Student: How does a binder grip a surface made largely of prolines, methionines and aromatic rings, with charged groups scattered among them? That is the problem posed by this site on a DUF4440 domain-containing protein from Alphaproteobacteria.

The target sequence is: MMDDGKVWSGEKRFWLEGSEAFDALMDDECLMVFPGMGVMPAMETRDALRHAPRWSSVDFADCKIARPDADTLVLAYKAEGHRDGDTPYRAYCSSTYRCHDHRWKLVQHQQTPLR

The starting design, a 94-residue minibinder, is: MSYLERVQELAERAVEEFRKGASREALAEVMEELAEFLEEFGEDSEEIERLLEMLEDVADYFYDSPSGFFAFVLLVMAVMRVLPKLEKLEEREQ

A model of the two together, with the target as the first chain:
């Protein structure tokens, strides 16, 4: 079972590393939901974010993990993304991971931005 | 120039302007050109209508977001999402 610290470190990679994290940790059948963009399948997400710059830092708060079974993790948290001199982006987020062949992959992510 | 080539040019311009640190207004011109291009297809395709609706939703977040960087990320994502859908539509019209 993956350690909680490693779970949160892996989640931050999606914010900080971008396409490298998506290539390594996102399942090919993952569904992403982003503000304005709606529902994005994994391939569209990888393609869209390959060209986007990433956050300089990210802070997580209100962090919760649910473990409905041995092969499923559900994360819920508040994210605050920072980029040099810009107003931070804040959102409530959820992510779901599945374990297959001893590898944990993201299968769902959603962001709900704060106003 | 084909529709795919026009959208590819817009996508490259959006990435280049972002790398240069372009103003939000300059990037909004890219979004407007993309929407105008999609309107040339829109009445003939439900998929184009959905893309136009997506662009309107993105524009709301683009202009209202307190984070300019998040707005730029949304713009890049919107442009890159449109490209492969137009490629498929052009191939079907052959």
């Amino acid at each position: 079972m993956m350690d909680d610290g490693k779970v949160w470190s892996g989640e931050k990679r999606f914010w900080l590393e971008g396409s490298e994290a998506f290539d390594a940790l996102m399942d090919d059948e993952c569904l992403m939901v982003f503000p304005g963009m709606g529902v994005m399948p994994a391939m569209e997400t990888r393609d869209a974010l390959r060209h986007a710059p990433r956050w300089s830092s990210v802070d997580f708060a209100d962090c919760k993990i649910a473990r409905p079974d041995a092969d499923t993790l559900v994360l819920a948290y508040k994210a605050e993304g920072h980029r040099d001199g810009d107003t931070p982006y804040r959102a409530y987020c959820s992510s779901t991971y599945r374990c297959h062949d001893h590898r944990w992959k993201l299968v769902q992510h959603q962001q709900t931005p704060l106003r | 120039m084909s529709y795919l080539e026009r959208v590819q040019e817009l996508a490259e311009r959006a990435v280049e302007e972002f790398r240069k640190g372009a103003s939000r207004e300059a990037l909004a011109e890219v979004m407007e050109e993309l929407a105008e291009f999609l309107e040339e297809f829109g009445e003939d395709s439900e998929e184009i209508e959905r893309l136009l609706e997506m662009l309107e939703d993105v524009a709301d977040y683009f202009y209202d977001s307190p984070s300019g960087f998040f707005a730029f990320v949304l713009l890049v994502m919107a442009v890159m999402r449109v490209l492969p859908k137009l490629e498929k539509l052009e191939e079907r019209e052959q």

Tutor: Nonpolar patches generally need a close fit, while charged groups need water or a polar partner. Every complex here is a model, and every binding outcome is a prediction rather than a measurement.

Student: What happens if we change the binder's phenylalanine 70 to tryptophan?

Tutor: Predicted binding is reduced. In helix 4, Phe70 rests against the target's Pro35, Trp55 and Tyr89. Tryptophan trades Pro35 for Phe34, while the binder's Tyr61 loses the target's Gly36, and its Val76 and Met80 lose His51. The larger ring may disturb the surrounding fit, so Phe70 stays.

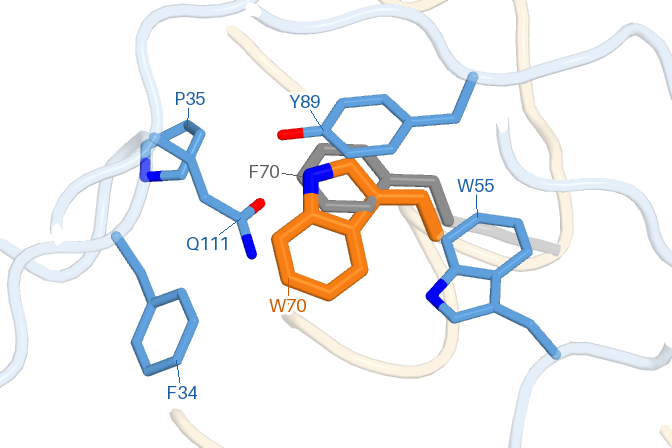
Phenylalanine 70 to tryptophan beside the target's Phe34, Pro35, Trp55 and Tyr89, with the old side chain gray, the new one orange and target residues blue. In every panel, a dashed line is a polar contact in that particular model; the description keeps to bonds found in a majority of the models.

Student: What about phenylalanine 18 to valine together with valine 58 to glycine?

Tutor: Predicted binding is greatly reduced. Phe18 in helix 1 normally covers the target's Pro53, and Val58 in helix 3 meets its Gly36 and Met37. The mutant has no reliable modeled placement. Both replacements remove nonpolar surface, and glycine can weaken a helix, but their effects cannot be separated.

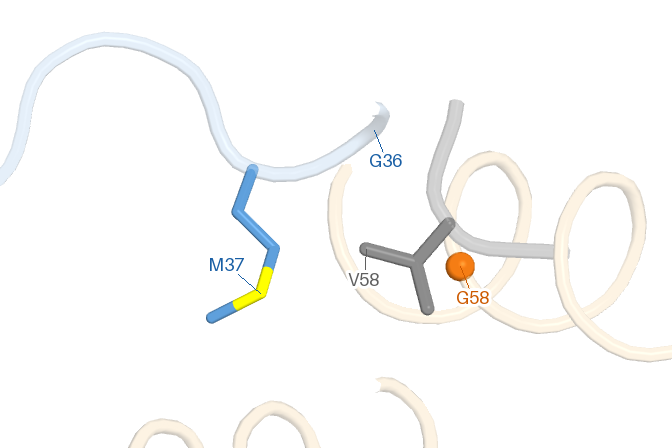
Valine 58 to glycine, with the target's Gly36 and Met37.

Student: And methionine 54 to alanine?

Tutor: Again, predicted binding is greatly reduced. Met54 in helix 3 lies against the target's Met37, and with alanine the binder has no convincing position on the target. The long side chain probably supplies packing, at the interface or within the binder, that a methyl group cannot.

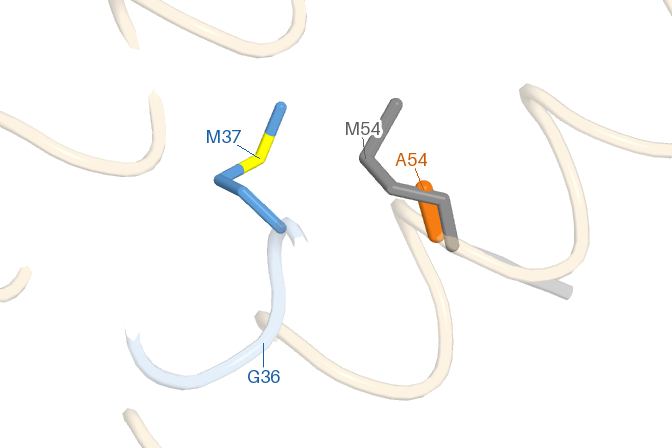
Methionine 54 to alanine near the target's Gly36 and Met37.

Student: How does phenylalanine 69 to tryptophan fare?

Tutor: It leaves predicted binding essentially unchanged. Either ring, early in helix 4, contacts the target's Pro53, Arg54, Trp55 and Arg83, while the backbone hydrogen-bonds to Asp86. The binder's Val73 now touches Pro53 too. There seems to be room for a larger aromatic, but no advantage, so Phe69 remains.

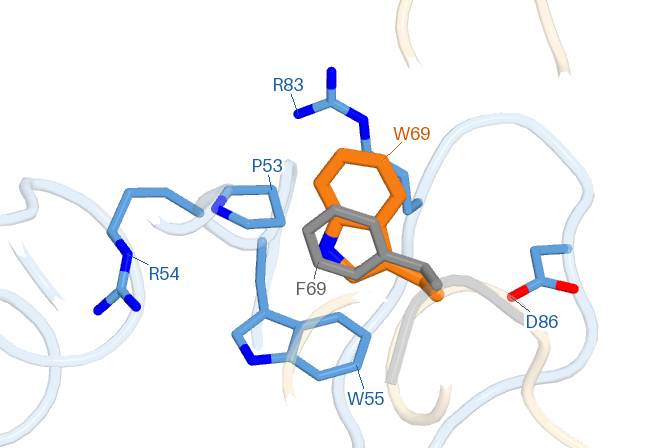
Phenylalanine 69 to tryptophan among the target's Pro53, Arg54, Trp55, Arg83 and Asp86.

Student: Suppose we combine serine 67 to histidine with methionine 77 to arginine.

Tutor: Predicted binding is sharply reduced. Ser67, in a binder loop, hydrogen-bonds to the target's Asp86 and the backbone of Thr87. Met77 in helix 4 nestles among the target's Phe34, Met37, Met40, Ala48 and Leu49. The mutant yields no dependable complex. Burying a charge in that oily patch is likely costly, though histidine could also disrupt the loop's bonds.

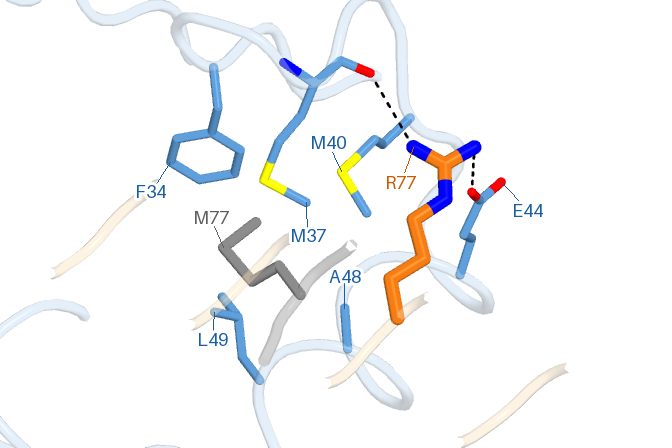
Methionine 77 to arginine, with the target's Phe34, Met37, Met40, Ala48 and Leu49.

Student: What does phenylalanine 69 to glycine do?

Tutor: Predicted binding is reduced. The ring that lay along the target's Pro53, Arg54, Trp55 and Arg83 is gone, and the binder's placement becomes uncertain. Since tryptophan is tolerated, this position probably needs a broad side chain to cover that surface.

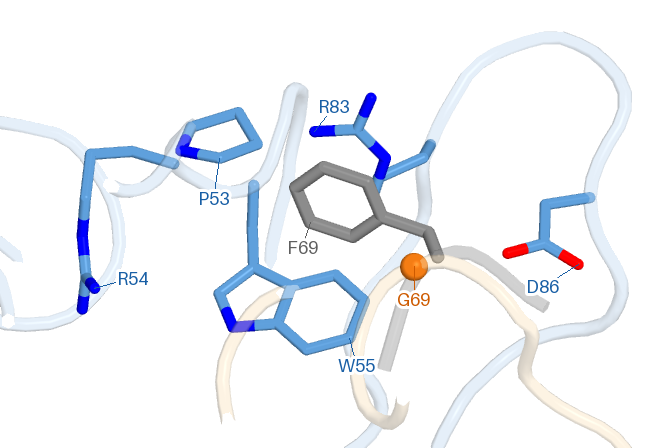
Phenylalanine 69 to glycine beside the target's Pro53, Arg54, Trp55, Arg83 and Asp86.

Student: And methionine 80 to phenylalanine?

Tutor: Predicted binding is improved, making this the best design so far. Met80 in helix 4 touches the target's Ala48 and His51. Phenylalanine keeps only His51 in this model, while the binder's Arg81 gains the target's Met40. A rigid ring may sit well against histidine, though the contacts alone do not establish why it helps.

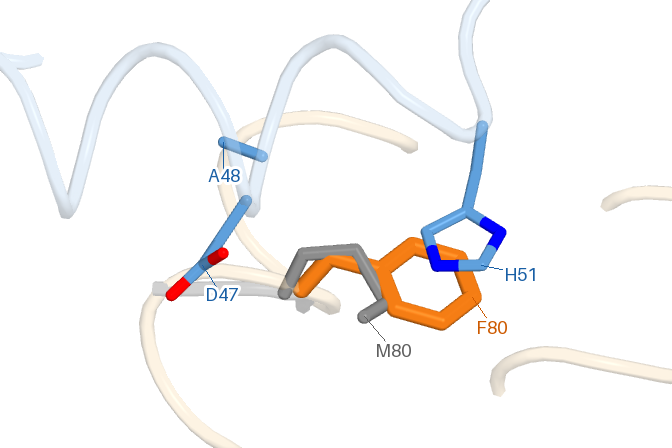
Methionine 80 to phenylalanine near the target's Asp47, Ala48 and His51.

Student: With Phe80 in place, what about glycine 68 to isoleucine?

Tutor: This mutant has improved predicted binding and becomes the best design so far. Both residues hydrogen-bond through their backbone to the target's Asp86, and the binder's Arg81 loses its Met40 contact, so the contacts do not explain the gain. Replacing a flexible glycine may steady the start of helix 4.

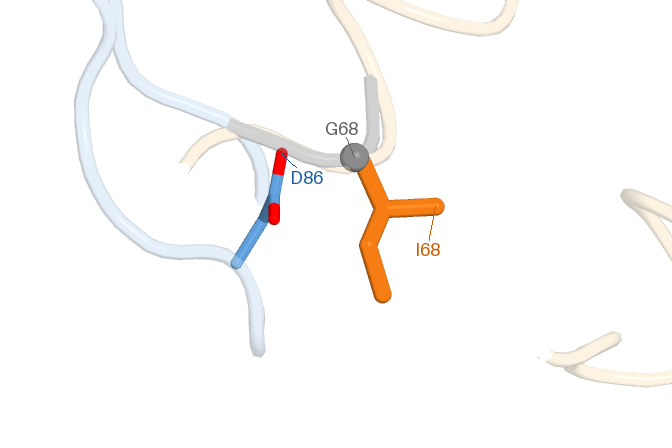
Glycine 68 to isoleucine, with the target's Asp86.

Student: Keeping Ile68 as well, what if we change serine 65 to glutamate?

Tutor: That reduces predicted binding. Ser65, in the loop before helix 4, has no lasting contact with the target. Glutamate reaches the target's Tyr89, but the binder's Tyr61 loses Gly36. The new contact may not repay the cost of pulling a charge partly out of water or shifting the loop. Ser65 stays.

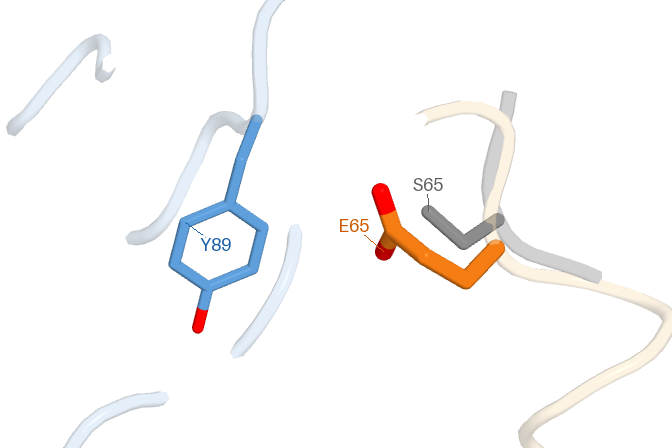
Serine 65 to glutamate beside the target's Tyr89.

Student: How about tyrosine 61 to phenylalanine?

Tutor: Predicted binding is about the same. Both rings lie from helix 3 across the target's Pro35, Gly36 and Pro113. Prolines offer good surfaces for aromatic packing, so the ring appears to matter more than the hydroxyl. With nothing gained, Tyr61 is retained.

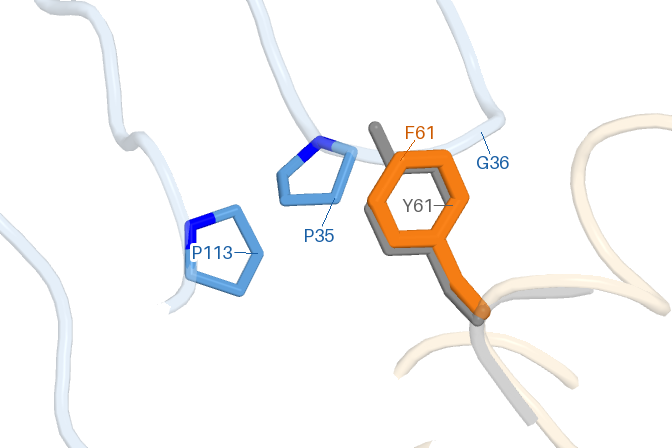
Tyrosine 61 to phenylalanine, with the target's Pro35, Gly36 and Pro113.

Student: What comes of phenylalanine 70 to tyrosine plus lysine 85 to glutamate?

Tutor: Predicted binding is greatly reduced. Tyr70 preserves the contacts with the target's Pro35, Trp55 and Tyr89, and the binder's Phe18 gains Arg83. However, where Lys85 in helix 4 only grazes the target's Glu44, glutamate brings a like charge close. Repulsion is a plausible cause, as is burial of the tyrosine hydroxyl; neither is tested alone.

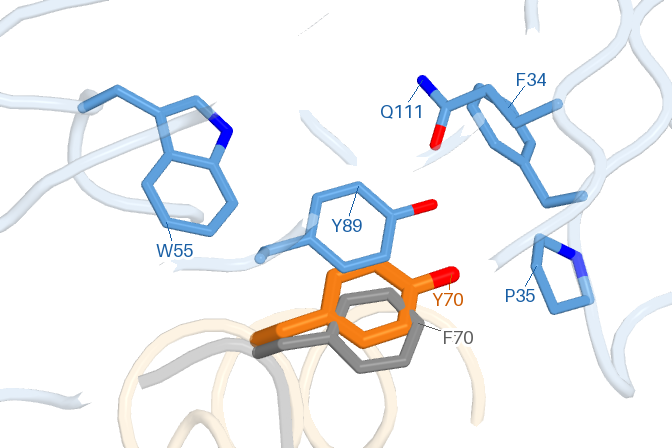
Phenylalanine 70 to tyrosine among the target's Phe34, Pro35, Trp55 and Tyr89.

Student: And phenylalanine 70 to methionine?

Tutor: Here predicted binding is reduced. Methionine still reaches the target's Pro35, Trp55 and Tyr89, although the binder's Tyr61 loses Gly36. A flexible chain presumably fills this aromatic pocket less well than a flat ring, even with the same neighbors.

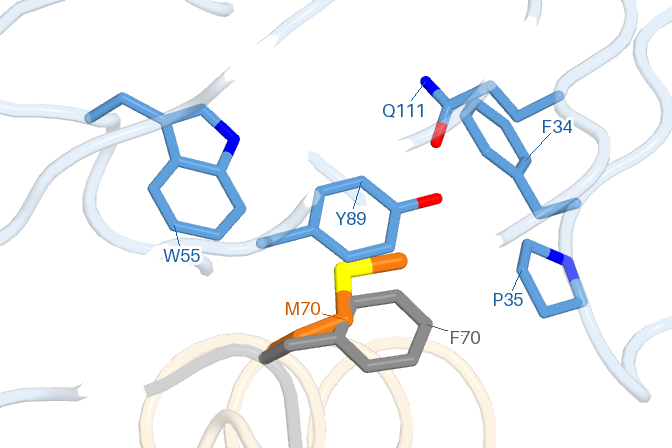
Phenylalanine 70 to methionine, with the target's Phe34, Pro35, Trp55 and Tyr89.

Student: What about serine 45 to isoleucine along with proline 84 to arginine?

Tutor: Predicted binding is improved, and both replacements enter the best design so far. Loop position 45 makes no consistent target contact with either residue. Pro84 makes none either, but Arg84 forms a salt bridge with the target's Asp47. That pairing, and perhaps removing a proline from helix 4, could explain the gain, though Ile45 may contribute indirectly.

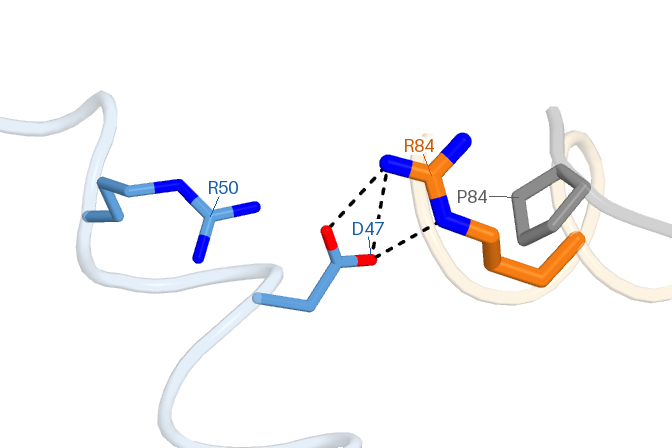
Proline 84 to arginine near the target's Asp47 and Arg50.

Student: On that design, what does serine 2 to threonine do?

Tutor: Predicted binding is effectively unchanged. This loop position at the binder's amino terminus stays clear of the target either way, so an extra methyl group has little to act on. Ser2 stays.

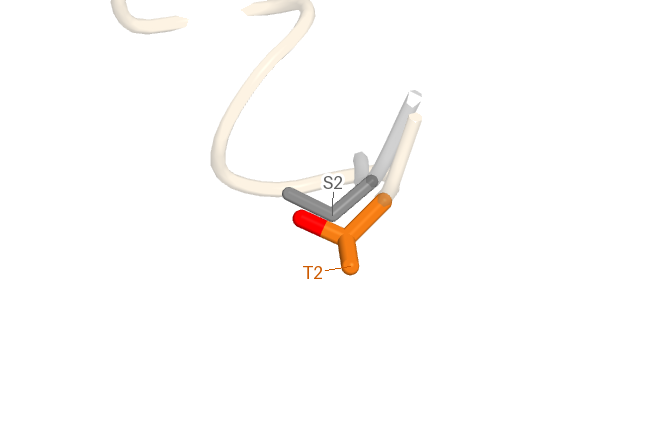
Serine 2 to threonine, with no target residue close enough to be drawn.

Student: And phenylalanine 70 to leucine?

Tutor: Leucine reduces predicted binding. It keeps the target's Tyr89 but loses Pro35 and Trp55. With tryptophan and methionine also falling short, this suggests that the pocket selects for phenylalanine's size and flat shape, beyond simple hydrophobicity.

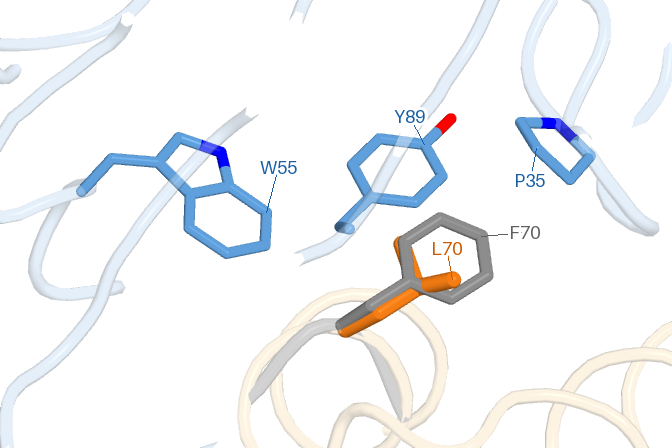
Phenylalanine 70 to leucine beside the target's Pro35, Trp55 and Tyr89.

Student: Suppose we pair aspartate 57 to asparagine with valine 73 to isoleucine.

Tutor: Predicted binding shows no clear change. In helix 3, Asn57 touches the target's Gly36 just as aspartate does. In helix 4, Ile73 settles against the target's Leu49, which valine only brushes. These conservative replacements seem tolerated, unless their effects cancel, and neither is carried forward.

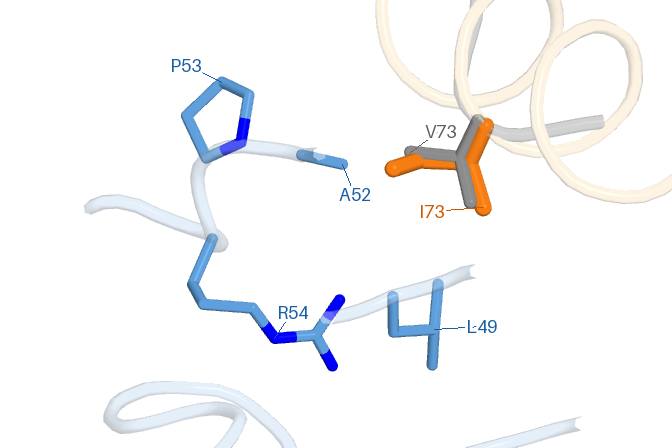
Valine 73 to isoleucine, with the target's Leu49, Ala52, Pro53 and Arg54.

Student: What about aspartate 57 to phenylalanine with isoleucine 68 to leucine?

Tutor: Predicted binding is greatly reduced. Phe57 adds the target's Pro35 to its Gly36 contact, and Leu68 preserves the backbone bond to Asp86. But the binder's Val58 loses Gly36 and Met37, and Tyr61 loses Gly36. The bulky ring may pry helix 3 away, although an effect of leucine cannot be excluded.

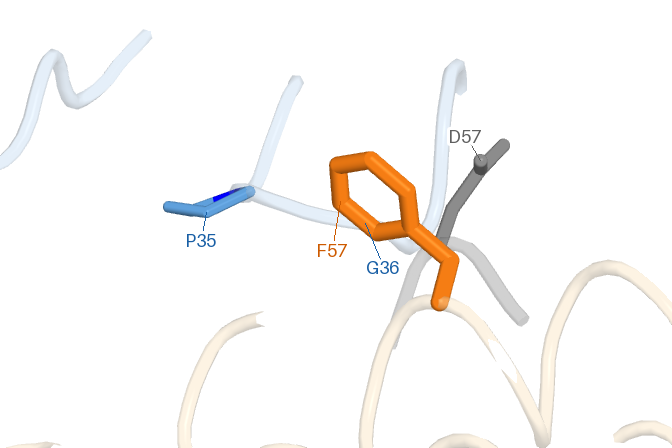
Aspartate 57 to phenylalanine beside the target's Pro35 and Gly36.

Student: Which design comes out best overall?

Tutor: The one combining serine 45 to isoleucine, glycine 68 to isoleucine, methionine 80 to phenylalanine and proline 84 to arginine. Its predicted binding is greatly improved over the start, and its interface is modeled with confidence.

Its sequence is: MSYLERVQELAERAVEEFRKGASREALAEVMEELAEFLEEFGEDIEEIERLLEMLEDVADYFYDSPSIFFAFVLLVMAVFRVLRKLEKLEEREQ

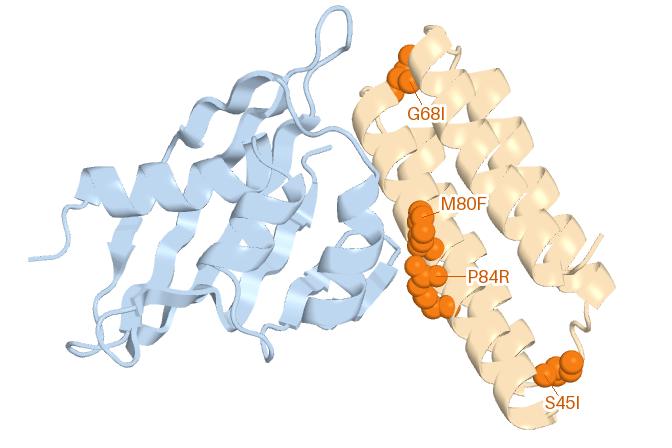
The whole final complex, with the target pale blue, the binder pale orange and side chains that differ from the start as orange spheres.

Student: So what does this target want from a binder?

Tutor: The predictions favor a closely fitted nonpolar core: phenylalanine at binder position 70 against the target's Pro35, Trp55 and Tyr89, a large aromatic at 69 along Pro53 to Trp55, and either tyrosine or phenylalanine at 61 over Pro35 and Pro113. They also favor Met54 against the target's Met37, Phe80 beside its His51, and isoleucine over glycine at 68. The binder's Phe18, Val58 and Met77 complete the modeled packing, though they are changed only in paired replacements.

Around that core, the favored design offers polar partners to the target's acids: Ser67 and the backbone of 68 and 69 for Asp86, Arg81 for Glu44, and Arg84 for Asp47. The predictions discourage stripping back 54 or 69, reshaping 70, and placing glutamate at 65. With less certainty, they also argue against charge at 77, bulk at 57, and an acid at 85 facing the target's Glu44.